Interviewer: A glutamate sits among nonpolar side chains on a helix of the flagellar protein FliT, and a nanobody is modelled against it.

The target is: MNGDDVIAIYESISKLTDEMLAAARAADWELLATLESQCGKHIANLKNCEDNVSLTDAHRNRKVDIIKKILEDDRDIRNLTEPGLRKLSALIQSNQTEQKLLNTYGMGG

The starting nanobody is: QLQLVESGGGLVQAGGSMRLSCAASRNISSYTMGWHRQAPGKQRELVAKIGLFSINYADSVKGRFTISRDNTKNTVYLQMNSLKVEDTAVYYCAASLTLFFFDYWGQGTQVTVSS

Modelled complex:
């Protein structure tokens, strides 16, 4: 697995989160659950392999952009699906929470 | 701040069963919860995830492990059956403020499977 492969996986996840948002807007809860499961498998596979891959600065910047988009979709999905999730989504929107997640998943030092 | 405390680990013979528990310091019904494990010399891997809409398992544990939650006790469980030596690892409870990205972690509990 190389840096291009890592970015392609992140792009696939973002496509799935776009589809999840569309499913939530359409109230297609079965599709939403299927898409959540598919995303989870990609993320688990990515974490198994990603730490062994060095990214260029361009790849890291692209990765950050993709993760920000995934987090935006996450917020919108939660706001559409349940009132309790809206409270949690507001906590996620804080700069501190976003930076922590970007540092953990998006940005190497 | 969400705190997670694992319990239930220990030594078990291959073929045996064990249940791990993860106690959370607050209501977890709106969180994605998961179990990860890290064997010596290996990277941490997702074992099981109970999401908002679905449940996922690593292929290596499907049919043997079951994740569940008890929202009244703010507790997540991992039932592990038909244990193999390869399941030996430190098991970590994890929680997510997002659908996919875990950002709260317990201290881990050792599971050792002897042949």
């Amino acid at each position: 697995m190389n840096g291009d492969d890592v970015i392609a996986i992140y792009e696939s996840i973002s496509k799935l989160t776009d589809e999840m948002l569309a499913a939530a807007r359409a109230a297609d809860w079965e599709l939403l659950a299927t898409l959540e499961s598919q995303c989870g498998k990609h993320i688990a596979n990515l974490k198994n392999c990603e730490d062994n891959v060095s990214l260029t600065d361009a790849h890291r910047n692209r990765k950050v952009d993709i993760i920000k988009k995934i987090l935006e979709d996450d917020r919108d999905i939660r706001n559409l699906t349940e009132p309790g999730l809206r409270k949690l989504s507001a906590l996620i929107q804080s700069n501190q929470t976003e930076q922590k997640l970007l540092n953990t998943y998006g940005m190497g030092g | 701040q969400l705190q997670l405390v694992e319990s239930g680990g220990g030594l078990v013979q291959a073929g045996g069963s064990m249940r791990l528990s993860c106690a959370a310091s607050r209501n977890i019904s709106s969180y994605t919860m998961g179990w990860h494990r890290q064997a010596p010399g290996k990277q941490r891997e997702l074992v099981a995830k109970i999401g908002l809409f679905s449940i996922n398992y690593a292929d290596s544990v499907k049919g043997r492990f079951t994740i569940s939650r008890d929202n009244t006790k703010n507790t997540v469980y991992l039932q592990m059956n038909s244990l193999k030596v390869e399941d030996t690892a430190v098991y970590y409870c994890a929680a997510s403020l997002t659908l996919f990205f875990f950002d709260y972690w317990g201290q881990g509990t050792q599971v050792t499977v002897s042949s």

How do they meet?

Designer: Every structure and binding verdict here is computed, not measured. That glutamate, target E36, hydrogen-bonds with the binder's CDR2 loop at L52, F53 and S54. In CDR3, binder L99, F100 and F101 cover a largely hydrophobic surface that includes target M20, I43, I70 and I77. Each round is compared with the reference, the best design so far.

Interviewer: The first replacement is Y31W, in CDR1. Is predicted binding lower or higher?

Designer: Higher, so W31 enters the reference. Neither ring makes a steady contact with FliT. Binder F53 gains a contact with target M20, so the effect may be indirect, but the contacts do not establish a cause.

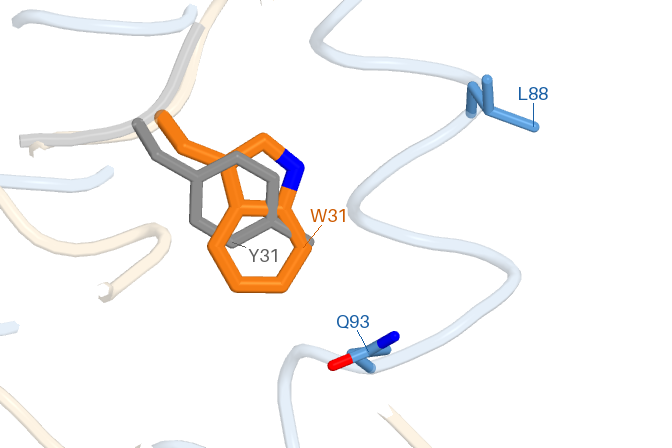
Y31W near target L88 and Q93, with the old side chain gray, the new one orange and target residues blue. Only one of the repeated predictions is pictured each time, with dashes for its possible hydrogen bonds; some don't hold up in repeat predictions, and the text doesn't count them.

Interviewer: True or false: R26V in CDR1 with F100V in CDR3 would favor binding.

Designer: False; the pair is predicted to disfavor it, and the reference stands. Binder position 26 has no steady contact either way. F100 lies against target M20, E36, C39, G40 and I43, whereas valine keeps only I43 of these and picks up I13 and I70. Losing the broad ring is a plausible cause, though neither replacement is isolated.

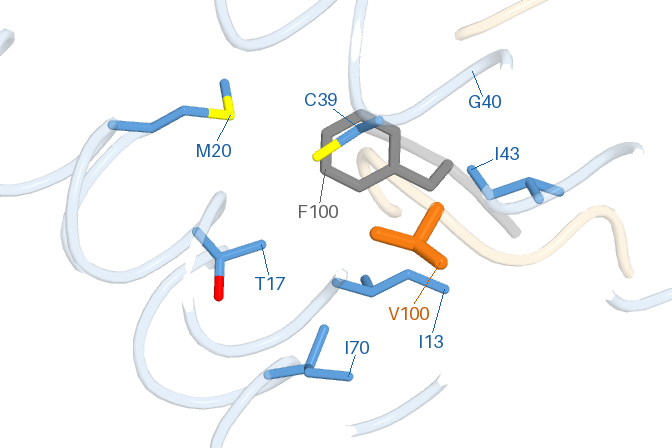
F100V among target I13, M20, C39, G40, I43 and I70.

Interviewer: In short, what is the expected effect of S54Y, in CDR2?

Designer: It is expected to diminish binding greatly, so serine stays. S54 rests against target A33 and hydrogen-bonds to E36 through both backbone and hydroxyl. The tyrosine variant cannot be placed reliably on FliT, perhaps because its ring is too large for that spot.

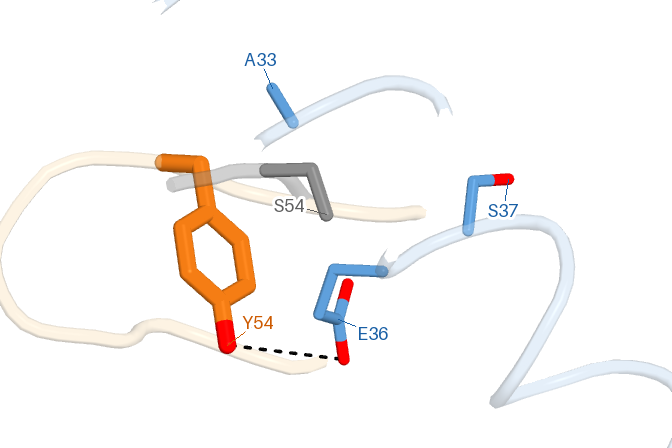
S54Y beside target A33, E36 and S37.

Interviewer: Is binding lower or higher after N56L in CDR2 and L99M in CDR3?

Designer: Higher in the prediction, and both are carried forward. Binder position 56 trades a hydrogen bond with target S37 for packing against G40 and K41. M99 keeps leucine's contacts with target D74 and I77 and also reaches M20, which binder F53 no longer touches. Both may improve nonpolar packing, but the credit cannot be divided.

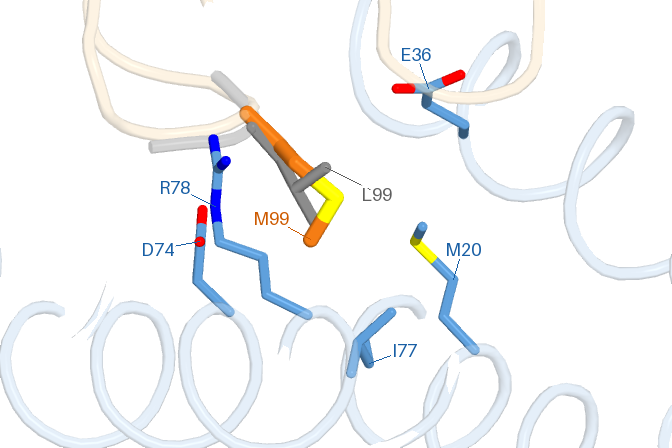
L99M with target M20, E36, D74, I77 and R78.

Interviewer: True or false: against this reference, L97D in CDR3 would favor binding.

Designer: False; predicted binding is essentially unchanged, and leucine stays. Aspartate keeps the backbone hydrogen bond to target R78 but gives up leucine's packing against L88 and I92. Binder T98 and F100 gain contact with target D74, and F100 also with target I70, which may offset the loss.

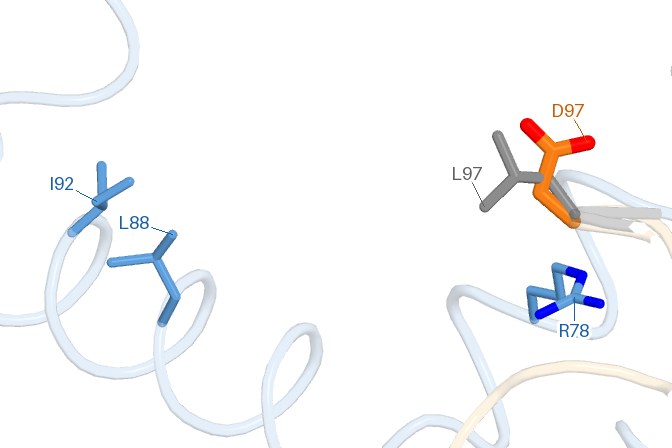
L97D near target R78, L88 and I92.

Interviewer: Briefly, what should F53S in CDR2 do?

Designer: It is expected to diminish binding sharply, and is not kept. The phenylalanine spans target L32, A33, E36, I77 and T81. Serine adds a hydrogen bond to target E36 but packs only against A33, while binder L52 loses target R78. The extra polar bond apparently cannot replace the surface a ring covers.

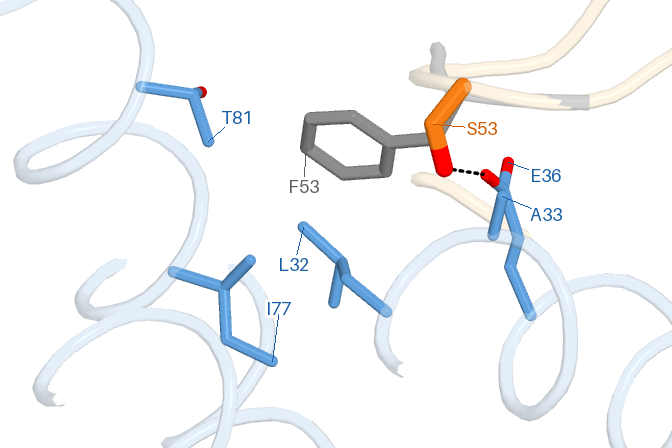
F53S with target L32, A33, E36, I77 and T81.

Interviewer: Does binding come out lower or higher with S54H in CDR2 and F101I in CDR3?

Designer: Far lower, as computed, so neither is adopted. In the reference, binder S54 bonds to target E36, and binder F101 touches target I70, L71 and Y105. The variant has no trustworthy placement from which to read new contacts. Histidine may crowd the site as tyrosine seems to, but F101I could contribute too.

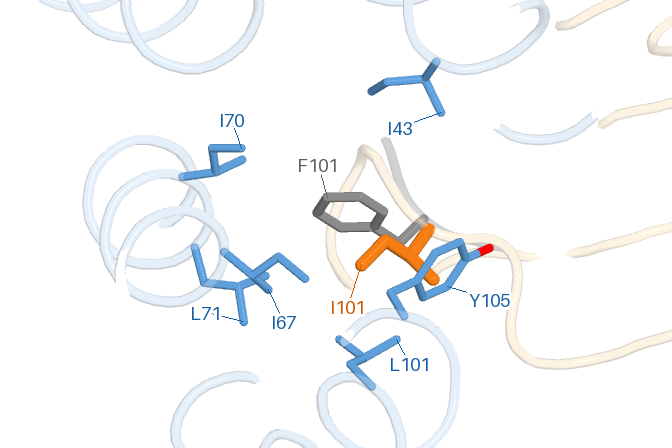
F101I, overlaid on the reference pose, near target I67, I70, L71 and Y105.

Interviewer: True or false: T98Y with F102I, both in CDR3, would favor binding.

Designer: False; modelled binding weakens, and the reference holds. T98 touches target L71 and I92, while tyrosine touches target L71, D74, T97 and L101. Binder position 102 keeps its backbone hydrogen bond to target Y105. These contacts do not explain the decline or show which replacement causes it.

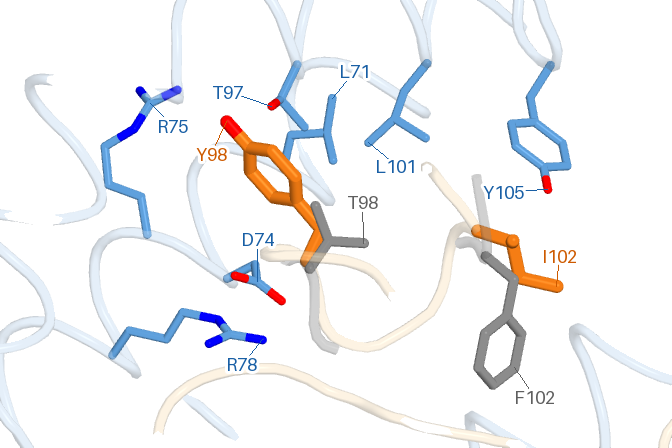
T98Y and F102I with target L71, D74, T97, L101 and Y105.

Interviewer: What is the expected effect of G51V, in CDR2?

Designer: A large predicted loss of binding, so glycine remains. G51 only grazes target E36. Valine presses against it, while binder L52 loses target R78 and binder F53 loses target I77. A branched side chain here probably disturbs how the loop sits around the glutamate.

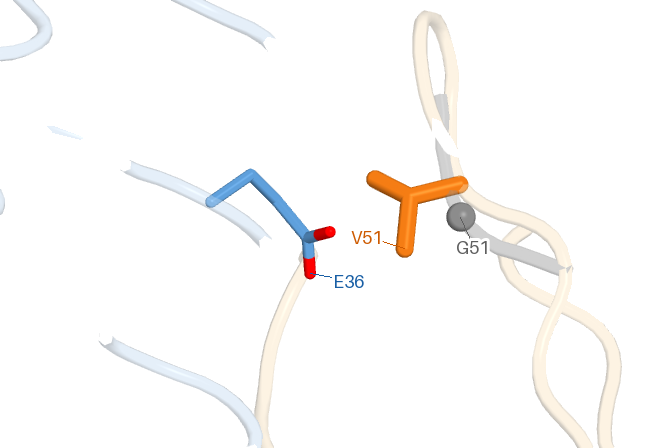
G51V beside target E36.

Interviewer: S54Y comes up again, now with L56 and M99 in the binder. Lower or higher?

Designer: Predicted binding is again far lower, and serine stays. The reference has serine's hydrogen bonds to target E36, while the variant finds no dependable docking arrangement. The replacements elsewhere evidently do not help accommodate tyrosine.

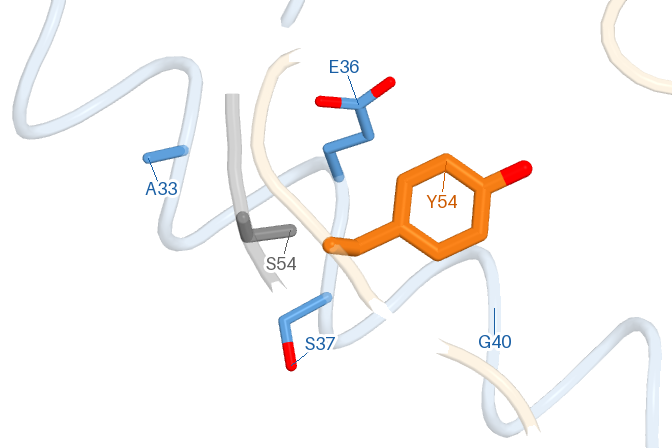
S54Y with target A33, E36, S37 and G40.

Interviewer: True or false: L56V in CDR2 would favor binding.

Designer: False; it is predicted to disfavor binding, so leucine is retained. L56 reaches target G40 and K41, but the shorter valine meets only S37, and binder M99 loses target I77. This suggests that reach and shape matter here, beyond simply being nonpolar.

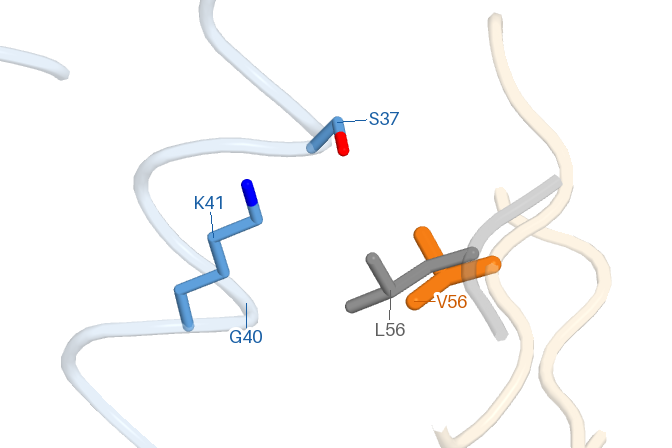
L56V near target S37, G40 and K41.

Interviewer: What is the short answer on S54L?

Designer: It is expected to diminish binding greatly, and is dropped. Leucine has no hydroxyl to offer target E36 and needs more room beside A33. The variant's position on FliT is uncertain, so crowding remains an inference, though one that also fits tyrosine and histidine.

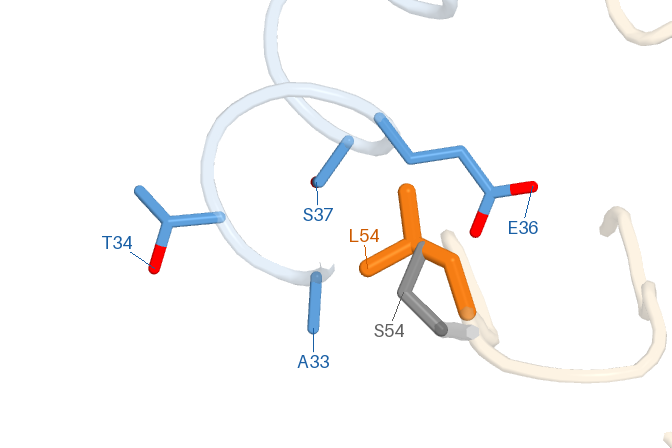
S54L, overlaid on the reference pose, with target A33, T34, E36 and S37.

Interviewer: Is binding lower or higher after F53Y and S54G together?

Designer: Lower in the model, leaving the reference unchanged. Tyrosine keeps phenylalanine's contacts and adds a hydrogen bond to target T81. Glycine keeps the backbone bond to target E36 but loses the side-chain bond and the contact with A33. The missing serine hydroxyl may be the cost, though tyrosine cannot be cleared.

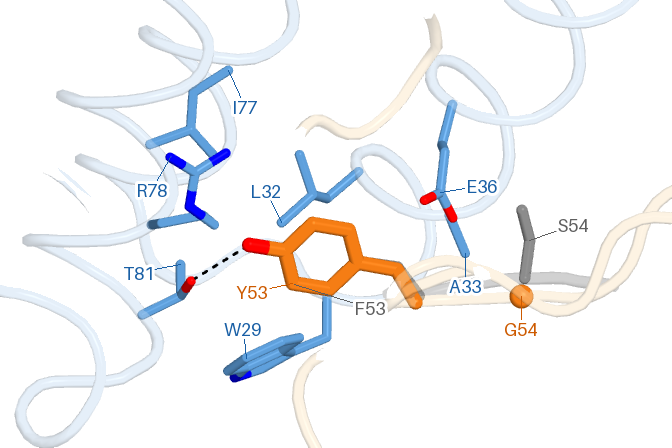
F53Y and S54G with target L32, A33, E36, I77 and T81.

Interviewer: True or false: T98N in CDR3 would favor binding.

Designer: True, by prediction, and N98 joins the reference. It keeps threonine's contact with target L71 and lets go of I92. Binder M99 gains packing against target E36 and R78 while losing it against D74. Binder F100 gains target I70, and binder L97 loses its backbone bond to target R78. The benefit may come from the loop resettling, since asparagine itself adds no contact.

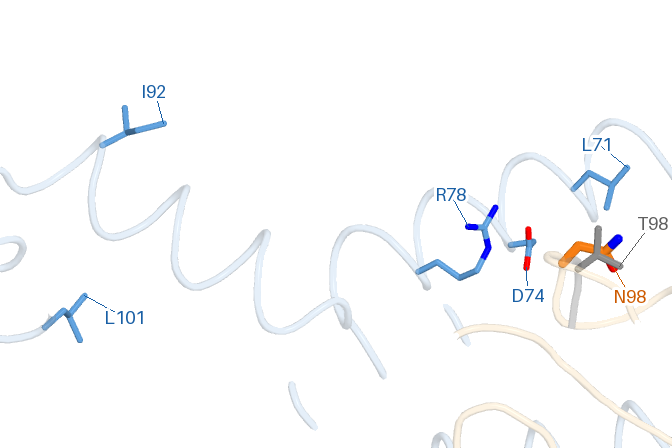
T98N near target L71, D74, R78 and I92.

Interviewer: What effect is expected from M99R, next along that loop?

Designer: A steep fall in predicted binding, so methionine stays. M99 lies against target M20, E36, I77 and R78. Of these, arginine keeps only M20, while forming a salt bridge with target D74 and a hydrogen bond to T17. Those bonds probably fail to repay the cost of stripping water from a charge in partly hydrophobic surroundings.

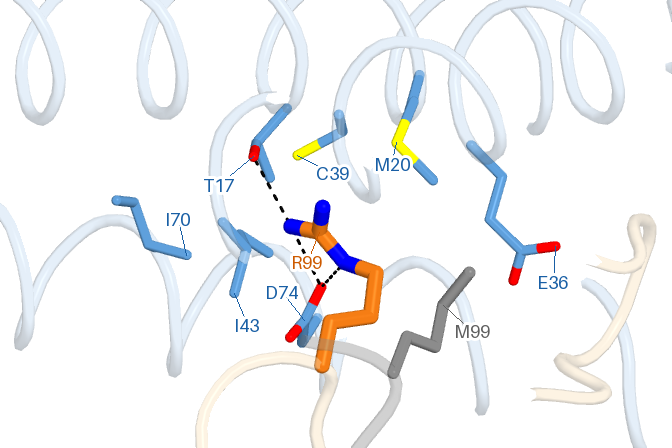
M99R among target T17, M20, E36 and D74.

Interviewer: With F53P in CDR2, is binding lower or higher?

Designer: Much lower, as modelled, and proline is not kept. It touches target L32 and E36 but loses phenylalanine's contacts with A33 and T81. Proline has no backbone NH to donate, and the backbone bonds from binder positions 52 and 53 to target E36 disappear as the nanobody shifts. A new salt bridge from binder K49 to that glutamate apparently cannot compensate.

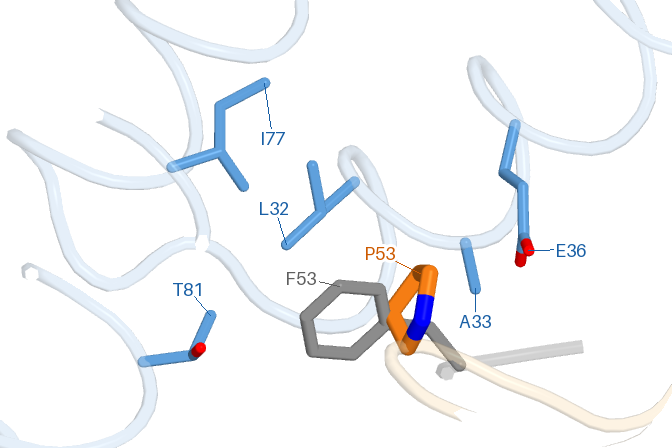
F53P with target L32, A33, E36, I77 and T81.

Interviewer: True or false: F53N with M99N would favor binding.

Designer: False; the pair is predicted to disfavor it strongly, and the reference stands. Binder N53 gains a hydrogen bond to target E36 but loses T81. Binder N99 keeps the backbone bond to target D74 and none of methionine's packing. Both substitute a small polar group for a hydrophobic one, and either could account for the drop.

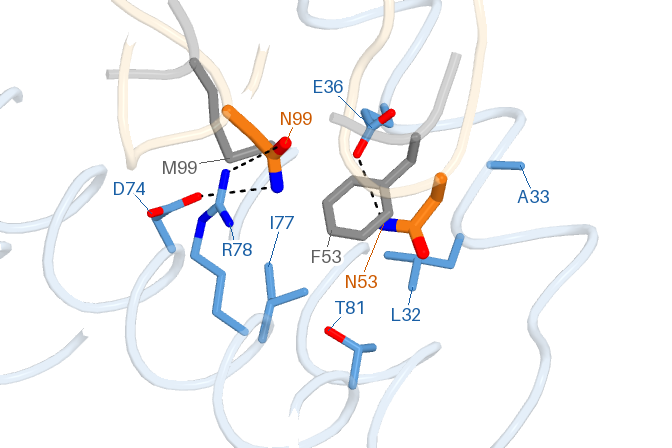
F53N and M99N with target L32, E36, D74, I77, R78 and T81.

Interviewer: Which design is best overall?

Designer: The one carrying Y31W, N56L, T98N and L99M. Its predicted binding is far better than the starting nanobody's, and its interface is modelled with confidence.

Its sequence is: QLQLVESGGGLVQAGGSMRLSCAASRNISSWTMGWHRQAPGKQRELVAKIGLFSILYADSVKGRFTISRDNTKNTVYLQMNSLKVEDTAVYYCAASLNMFFFDYWGQGTQVTVSS

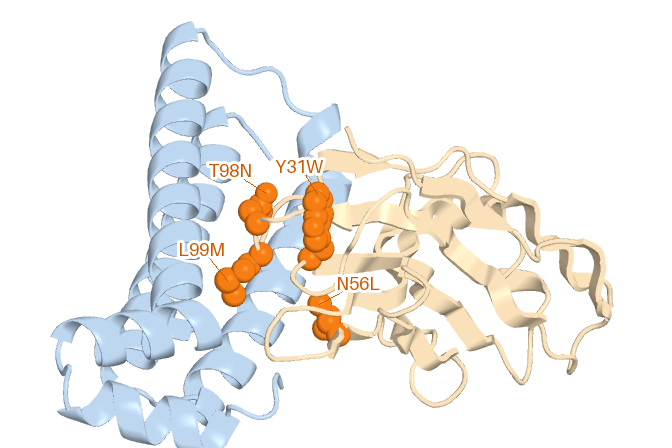
The whole final complex, with FliT pale blue, the nanobody pale orange and the side chains that differ from the start as orange spheres.

Interviewer: What does FliT want from a binder?

Designer: The predictions favor a CDR2 that fits closely around target E36. That means glycine at binder position 51, backbone hydrogen bonds from 52 through 54, an aromatic ring at 53 and serine's small hydroxyl at 54. At binder position 56 they prefer leucine, which reaches target G40 and K41, over valine.

In CDR3 they favor hydrophobic cover: a flexible methionine at 99 against target M20 and I77, and phenylalanines at 100 and 101 around target I43 and I70, although those rings are only replaced in paired rounds. Binder W31 and N98 are also favored, for less clear reasons.

The predictions argue against bulk at binder positions 51 and 54, proline or a small polar residue at 53, and arginine at 99. At 53 and 99, a new hydrogen bond or salt bridge is not expected to make up for lost hydrophobic packing.